# Interface mutations in a minibinder against an alphaproteobacterial DNA-binding protein

The target was a DNA-binding protein from Alphaproteobacteria.

Target sequence: MTRSEKAKQVRARLRAAGVQIKEVALELGVESSLVYGVLSGRLKGARGDSRRVAVRLGLVEERPLAERMSEALGRA

Starting binder sequence: SEEELKKAQREIVEALKNKDYKKLHKLLENLEKKVKKEEREILEEIRKVVEDVEEKKEKGEEDEDEIEMAAEFVEDKLDEVIERAKQ

Binding was never measured, and all structures and outcomes described here were computational predictions.

## Round 1: p.Val53Glu

With p.Val53Glu, the binder's predicted association with the target seemed to hold. In helix 3, valine had only grazed target Tyr36, whereas glutamate hydrogen-bonded to it. Binder Met69 and Phe73 lost their packing against that tyrosine, perhaps offsetting the gain. The starting design remained the current lead.

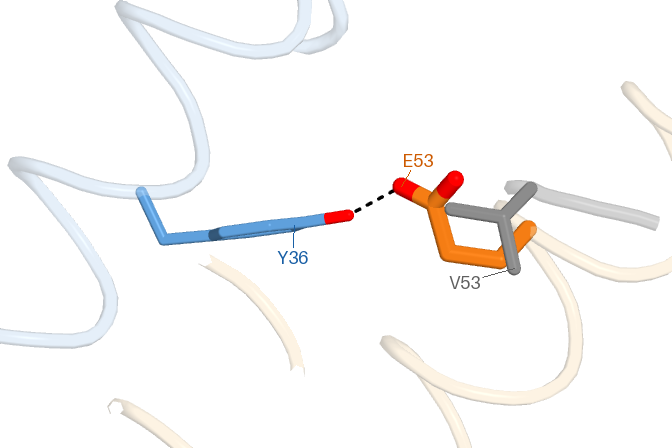
Binder p.Val53Glu beside target Tyr36, with the old side chain gray, the new one orange and the target blue. In every panel, a dashed line is a polar contact in that particular model; a bond that most other predictions lack is treated as absent in the text.

## Round 2: p.Lys48Glu/p.Val49Ala

Should p.Lys48Glu/p.Val49Ala be adopted, the target was predicted to be held more tightly. Binder Lys48, in helix 3, had lacked a stable partner, but glutamate formed a salt bridge with target Arg42. Binder Ala49 still rested against target Tyr36, and binder Asp52 gained a hydrogen bond to target Ser40. Charge pairing and a closer fit may both have helped, though their effects were not separated. This variant became the current lead.

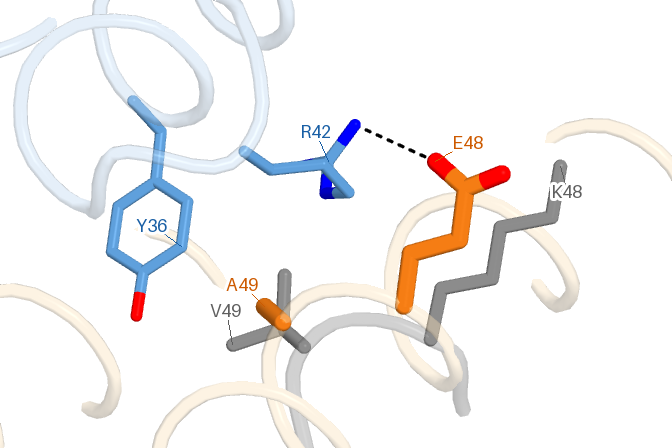
Binder p.Lys48Glu/p.Val49Ala with target Tyr36 and Arg42.

## Round 3: p.Ala49Met

For p.Ala49Met, modelled affinity decreased sharply relative to the current lead. Methionine still touched target Tyr36, but binder Glu45 lost its packing against target Ser33, as did binder Asp52 against target Ser40 and Arg42. The long side chain probably needed more room than alanine or valine, disturbing its neighbours on helix 3.

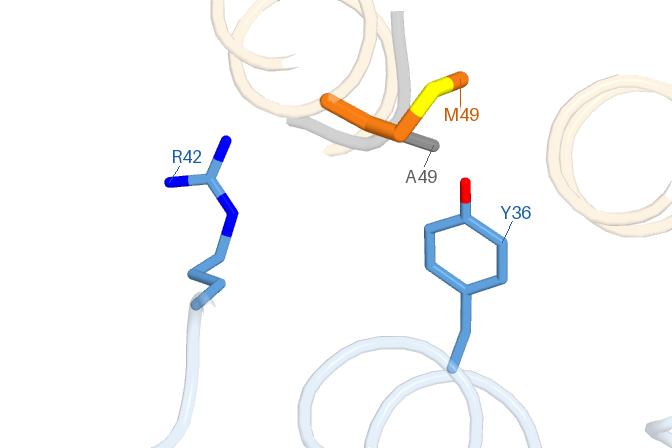
Binder p.Ala49Met with target Tyr36 and Arg42.

## Round 4: p.Glu66Gly

With p.Glu66Gly, the computed association seemed to improve, and the variant became the current lead. Glutamate in helix 4 had formed a salt bridge with target Arg11, which glycine scarcely reached. Elsewhere, binder Glu72 gained a hydrogen bond to the backbone of target Ile21. Removing the side chain may have let the helix settle differently, although the contacts did not fully explain the gain.

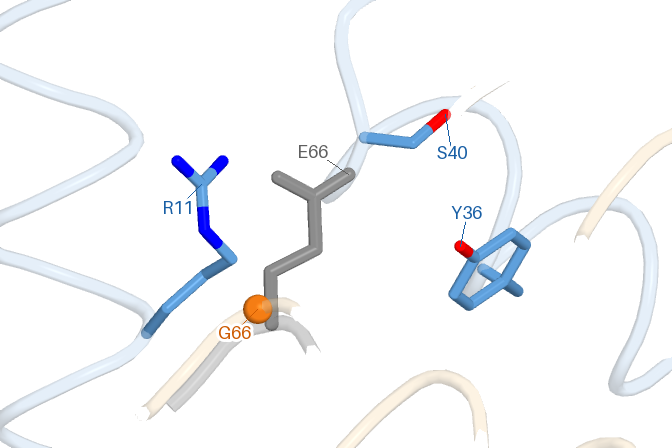
Binder p.Glu66Gly with target Arg11, Tyr36 and Ser40.

## Round 5: p.Glu72Met

Were p.Glu72Met adopted, the target was expected to be held far more weakly. This helix 4 position stayed against target Gln20, but methionine could not replace the carboxylate's hydrogen bond to the target Ile21 backbone. That loss may have contributed, without accounting for the size of the drop.

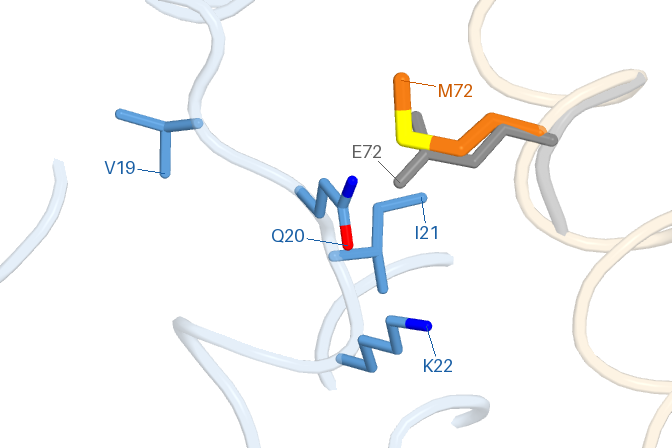
Binder p.Glu72Met with target Val19, Gln20, Ile21 and Lys22.

## Round 6: p.Asp63Glu

For p.Asp63Glu, predicted affinity decreased relative to the current lead. The binder's loop aspartate had lain against target Lys8 and paired with target Arg11. Glutamate formed salt bridges with both, but binder Asp65 lost its packing against target Arg11 and Ala12. The extra length possibly cost more in local fit than the added charge pairing returned.

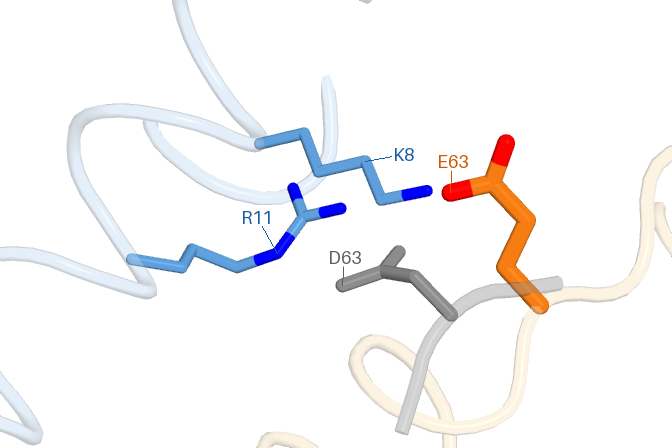
Binder p.Asp63Glu with target Lys8 and Arg11.

## Round 7: p.Glu45Gln

With p.Glu45Gln, the modelled association seemed to hold, leaving the current lead in place. Glutamine in helix 3 settled against target Ser33, which glutamate had only brushed. Either polar group can suit a serine neighbour, and charge appeared to matter little here.

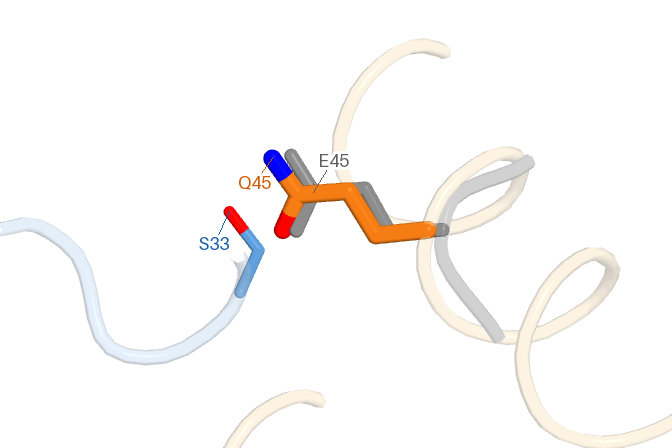
Binder p.Glu45Gln with target Ser33.

## Round 8: p.Met69Trp/p.Phe73Leu

Should p.Met69Trp/p.Phe73Leu be adopted, a much weaker hold on the target was predicted. In helix 4, tryptophan kept methionine's contacts with target Arg11, Ile21 and Leu39 and added Leu14 and Tyr36. Binder Leu73 stayed on target Tyr36 but exchanged target Ser33 for Ser32. Binder Asp63 switched its salt bridge from target Arg11 to Lys8. Either the rigid indole or the missing phenyl ring could have spoiled the fit.

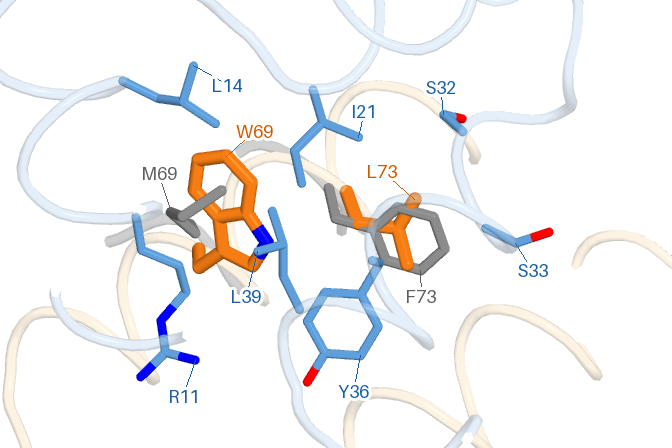
Binder p.Met69Trp/p.Phe73Leu with target Arg11, Leu14, Ile21, Ser32, Ser33, Tyr36 and Leu39.

## Round 9: p.Asp52Glu/p.Asp65Asn

For p.Asp52Glu/p.Asp65Asn, computed affinity roughly matched that of the current lead, which was retained. In helix 3, binder residue 52 traded its salt bridge with target Arg42 for a hydrogen bond to target Ser40. In helix 4, binder Asn65 preserved the packing and replaced a salt bridge to target Arg15 with a hydrogen bond. The new polar contacts plausibly compensated for the old.

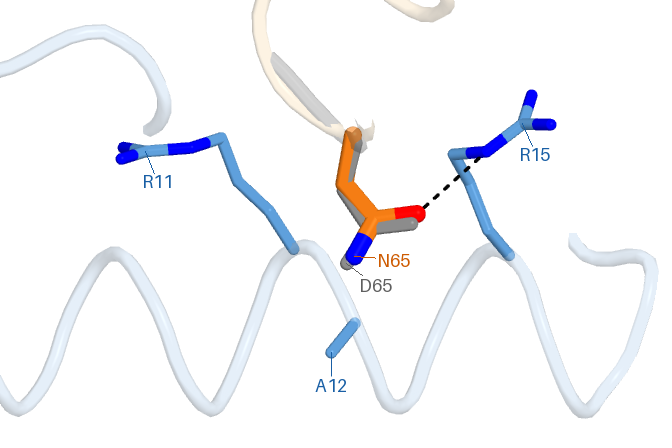
Binder p.Asp65Asn with target Arg11, Ala12 and Arg15.

## Round 10: p.Glu72Ala/p.Lys77Ile

With p.Glu72Ala/p.Lys77Ile, both in helix 4, the predicted association seemed to hold, but the binder docked differently. Its residue 72 left target Gln20 and Ile21 for the fringe of Ser40 and Arg42, while its residue 77 moved from near target Ser32 onto Arg11. The result therefore said little about either mutation in the original arrangement, and neither was kept.

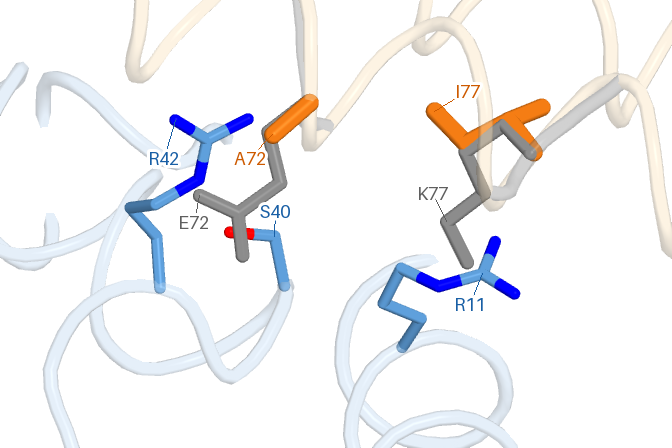
Binder p.Glu72Ala/p.Lys77Ile with target Arg11, Ser40 and Arg42, the old binder superimposed on the new pose.

## Round 11: p.Val53Glu

Were p.Val53Glu adopted in the current lead, the target was expected to be held more tightly. As in round 1, glutamate replaced a marginal contact with a hydrogen bond to target Tyr36. This time binder Phe73 stayed against that tyrosine, and binder Glu45, Glu48 and Asp52 gained packing on target Ser33, Arg42 and Ser40, respectively, although binder Lys56 lost its hydrogen bond to the target Ser40 backbone. The benefit apparently depended on the mutations acquired in between. The variant became the current lead.

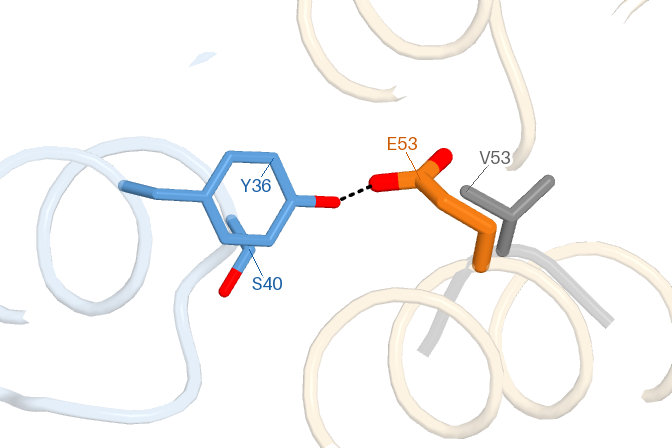
Binder p.Val53Glu with target Tyr36 and Ser40.

## Round 12: p.Lys56Tyr/p.Glu61Gln

For p.Lys56Tyr/p.Glu61Gln, modelled affinity fell far below that of the current lead. Tyrosine in helix 3 removed a positive charge near target Arg11 and hydrogen-bonded to the target Ser40 backbone, while the loop mutation abolished a faint contact with target Ser4. Binder Met69 lost touch with target Leu14, but these mixed changes did not readily explain so large a decline.

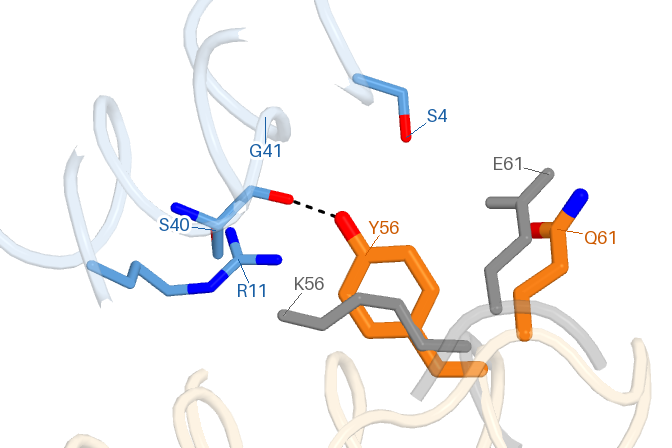
Binder p.Lys56Tyr/p.Glu61Gln with target Ser4, Arg11, Ser40 and Gly41.

## Round 13: p.Phe73Lys

With p.Phe73Lys, the computed association seemed to deteriorate severely. Phenylalanine had covered target Ser32, Ser33 and Tyr36, whereas the lysine variant could not be placed reliably on the target. A flexible, charged chain was presumably a poor substitute for a flat ring on this patch.

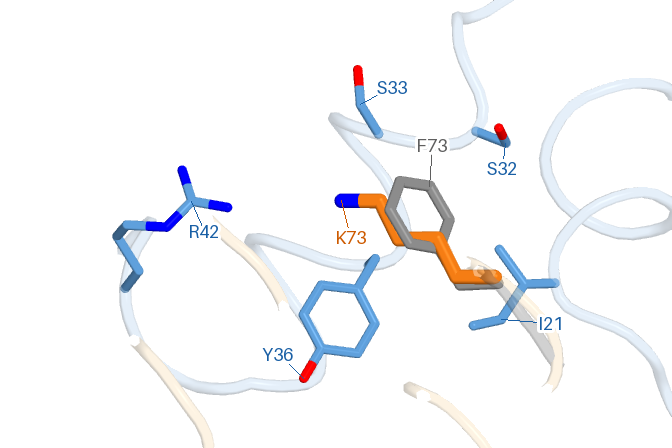
Binder p.Phe73Lys, superimposed on the earlier pose, with target Ile21, Ser32, Ser33, Tyr36 and Arg42.

## Round 14: p.Asp65Trp

Should p.Asp65Trp be adopted, the target was predicted to be held much more weakly. Tryptophan still lay against target Arg11, Ala12 and Arg15 but gave up the salt bridge to the last. Binder Met69 also lost target Leu14, and binder Glu72 its hydrogen bond to target Ile21. Given the tolerance of asparagine in round 9, this site seemed to favor a small polar residue able to bond with arginine.

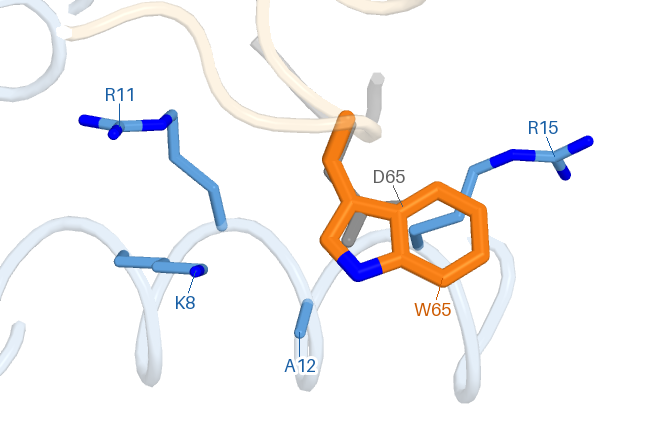
Binder p.Asp65Trp with target Lys8, Arg11, Ala12 and Arg15.

## Round 15: p.Glu68Thr/p.Phe73Leu

For p.Glu68Thr/p.Phe73Leu, predicted affinity decreased relative to the current lead. Threonine in helix 4 stayed against target Arg15 and added a hydrogen bond to it, while leucine kept phenylalanine's partners and also reached target Ile21. The contacts offered no clear cause, though losing either the ring or a negative charge beside arginine may have mattered.

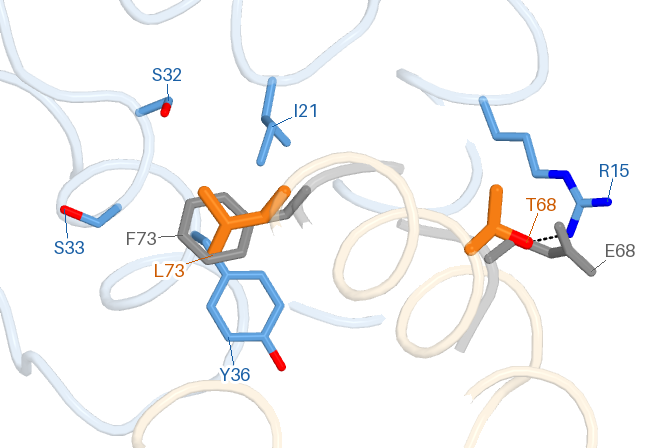
Binder p.Glu68Thr/p.Phe73Leu with target Arg15, Ile21, Ser32, Ser33 and Tyr36.

## Round 16: p.Glu53Asp

With p.Glu53Asp, the modelled association seemed to deteriorate. Aspartate kept the charge but lost the hydrogen bond to target Tyr36 and found no other lasting partner. Being one methylene shorter, it probably could not reach the tyrosine.

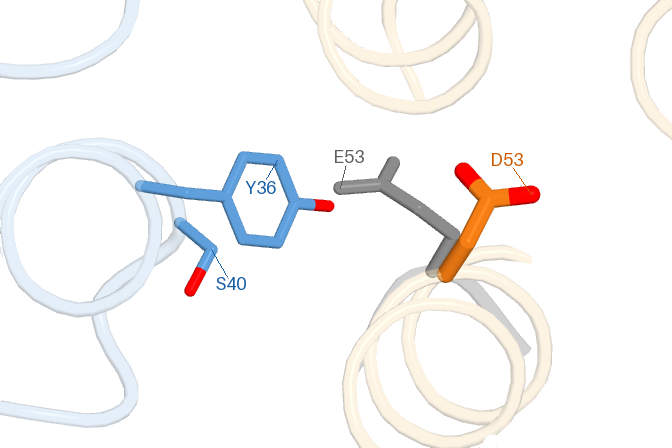
Binder p.Glu53Asp with target Tyr36 and Ser40.

## Round 17: p.Phe73His

Were p.Phe73His adopted, the target was expected to be held about equally tightly. Histidine preserved the packing against target Ser32, Ser33 and Tyr36 and hydrogen-bonded to Ser33, while binder Glu72 lost its bond to the target Ile21 backbone. A polar aromatic ring thus appeared adequate, but the current lead was unchanged.

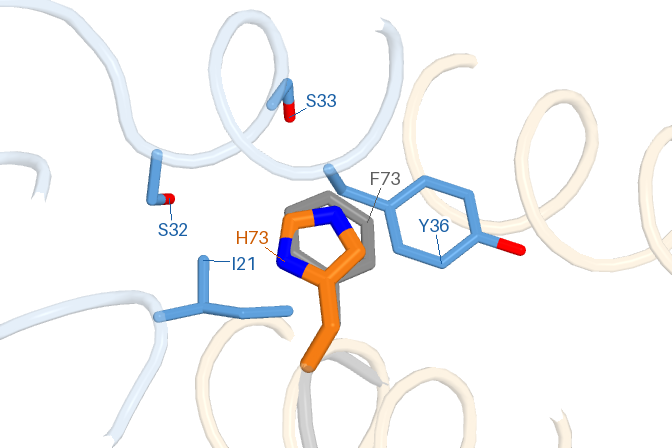
Binder p.Phe73His with target Ile21, Ser32, Ser33 and Tyr36.

## Round 18: p.Asp63Lys/p.Glu72Tyr

For p.Asp63Lys/p.Glu72Tyr, computed affinity decreased greatly relative to the current lead, and no dependable docking emerged. Lysine reversed a charge that had paired with target Arg11, and tyrosine replaced the carboxylate that had bonded to the target Ile21 backbone. Either change, or both, could have been responsible.

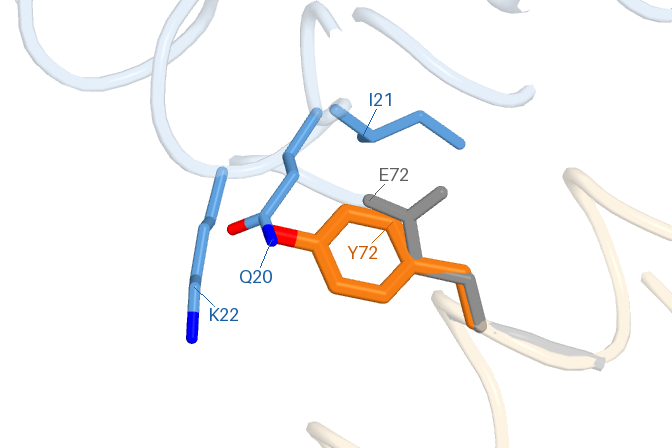
Binder p.Glu72Tyr, superimposed on the earlier pose, with target Gln20, Ile21 and Lys22.

## Round 19: p.Phe73Asp

With p.Phe73Asp, the predicted association seemed to deteriorate sharply. Aspartate hydrogen-bonded to target Ser32 but lost the ring's packing across target Ser32, Ser33 and Tyr36, and binder Glu72 no longer bonded to target Ile21. Alongside the lysine and histidine results, this suggested that the patch accepted polarity in a ring but not a charged side chain lacking one.

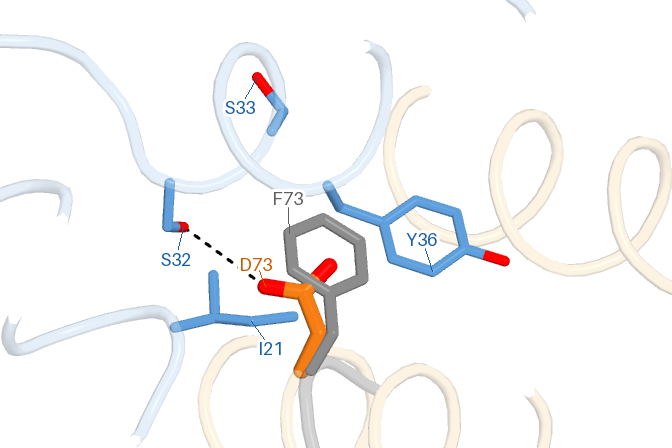
Binder p.Phe73Asp with target Ile21, Ser32, Ser33 and Tyr36.

## The final design: p.Lys48Glu/p.Val49Ala/p.Val53Glu/p.Glu66Gly

The best design overall arose in round 11. It was predicted to bind far better than the starting design, through a confidently modelled interface.

Final binder sequence: SEEELKKAQREIVEALKNKDYKKLHKLLENLEKKVKKEEREILEEIREAVEDEEEKKEKGEEDEDGIEMAAEFVEDKLDEVIERAKQ

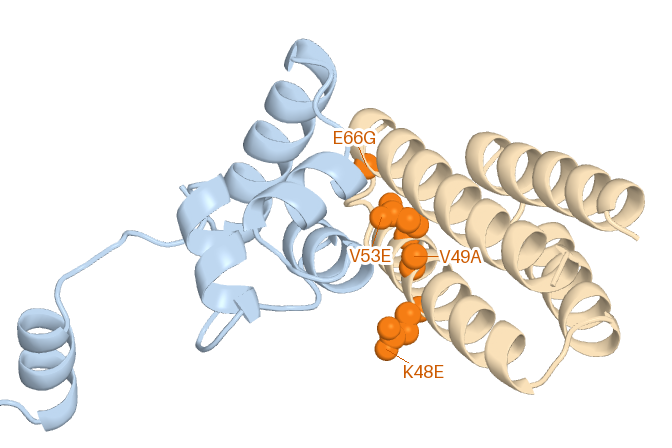
The whole final complex, with the target pale blue, the binder pale orange and side chains that differ from the start as orange spheres.

The predictions favored a binder that met the target's arginines with well-placed acids: Glu48 and Asp52 at target Arg42, Asp63 at target Arg11, and Asp65 at target Arg15. Around target Tyr36, they favored a small residue at binder position 49, the reach of glutamate at 53, and an aromatic ring, phenylalanine or histidine, at 73. Binder Met69 supplied flexible hydrophobic packing against target Leu14, Ile21 and Leu39, though it was never varied alone, and binder Glu72 bonded to the target Ile21 backbone. At binder position 66, glycine was preferred to glutamate despite the lost salt bridge.

On the binder, the predictions disfavored bulk at 49 or 65, a shorter acid at 53, a longer one at 63, methionine at 72, and lysine or aspartate at 73. Added contacts often brought no predicted gain, so side-chain size and fit appeared to matter as much as complementary charge.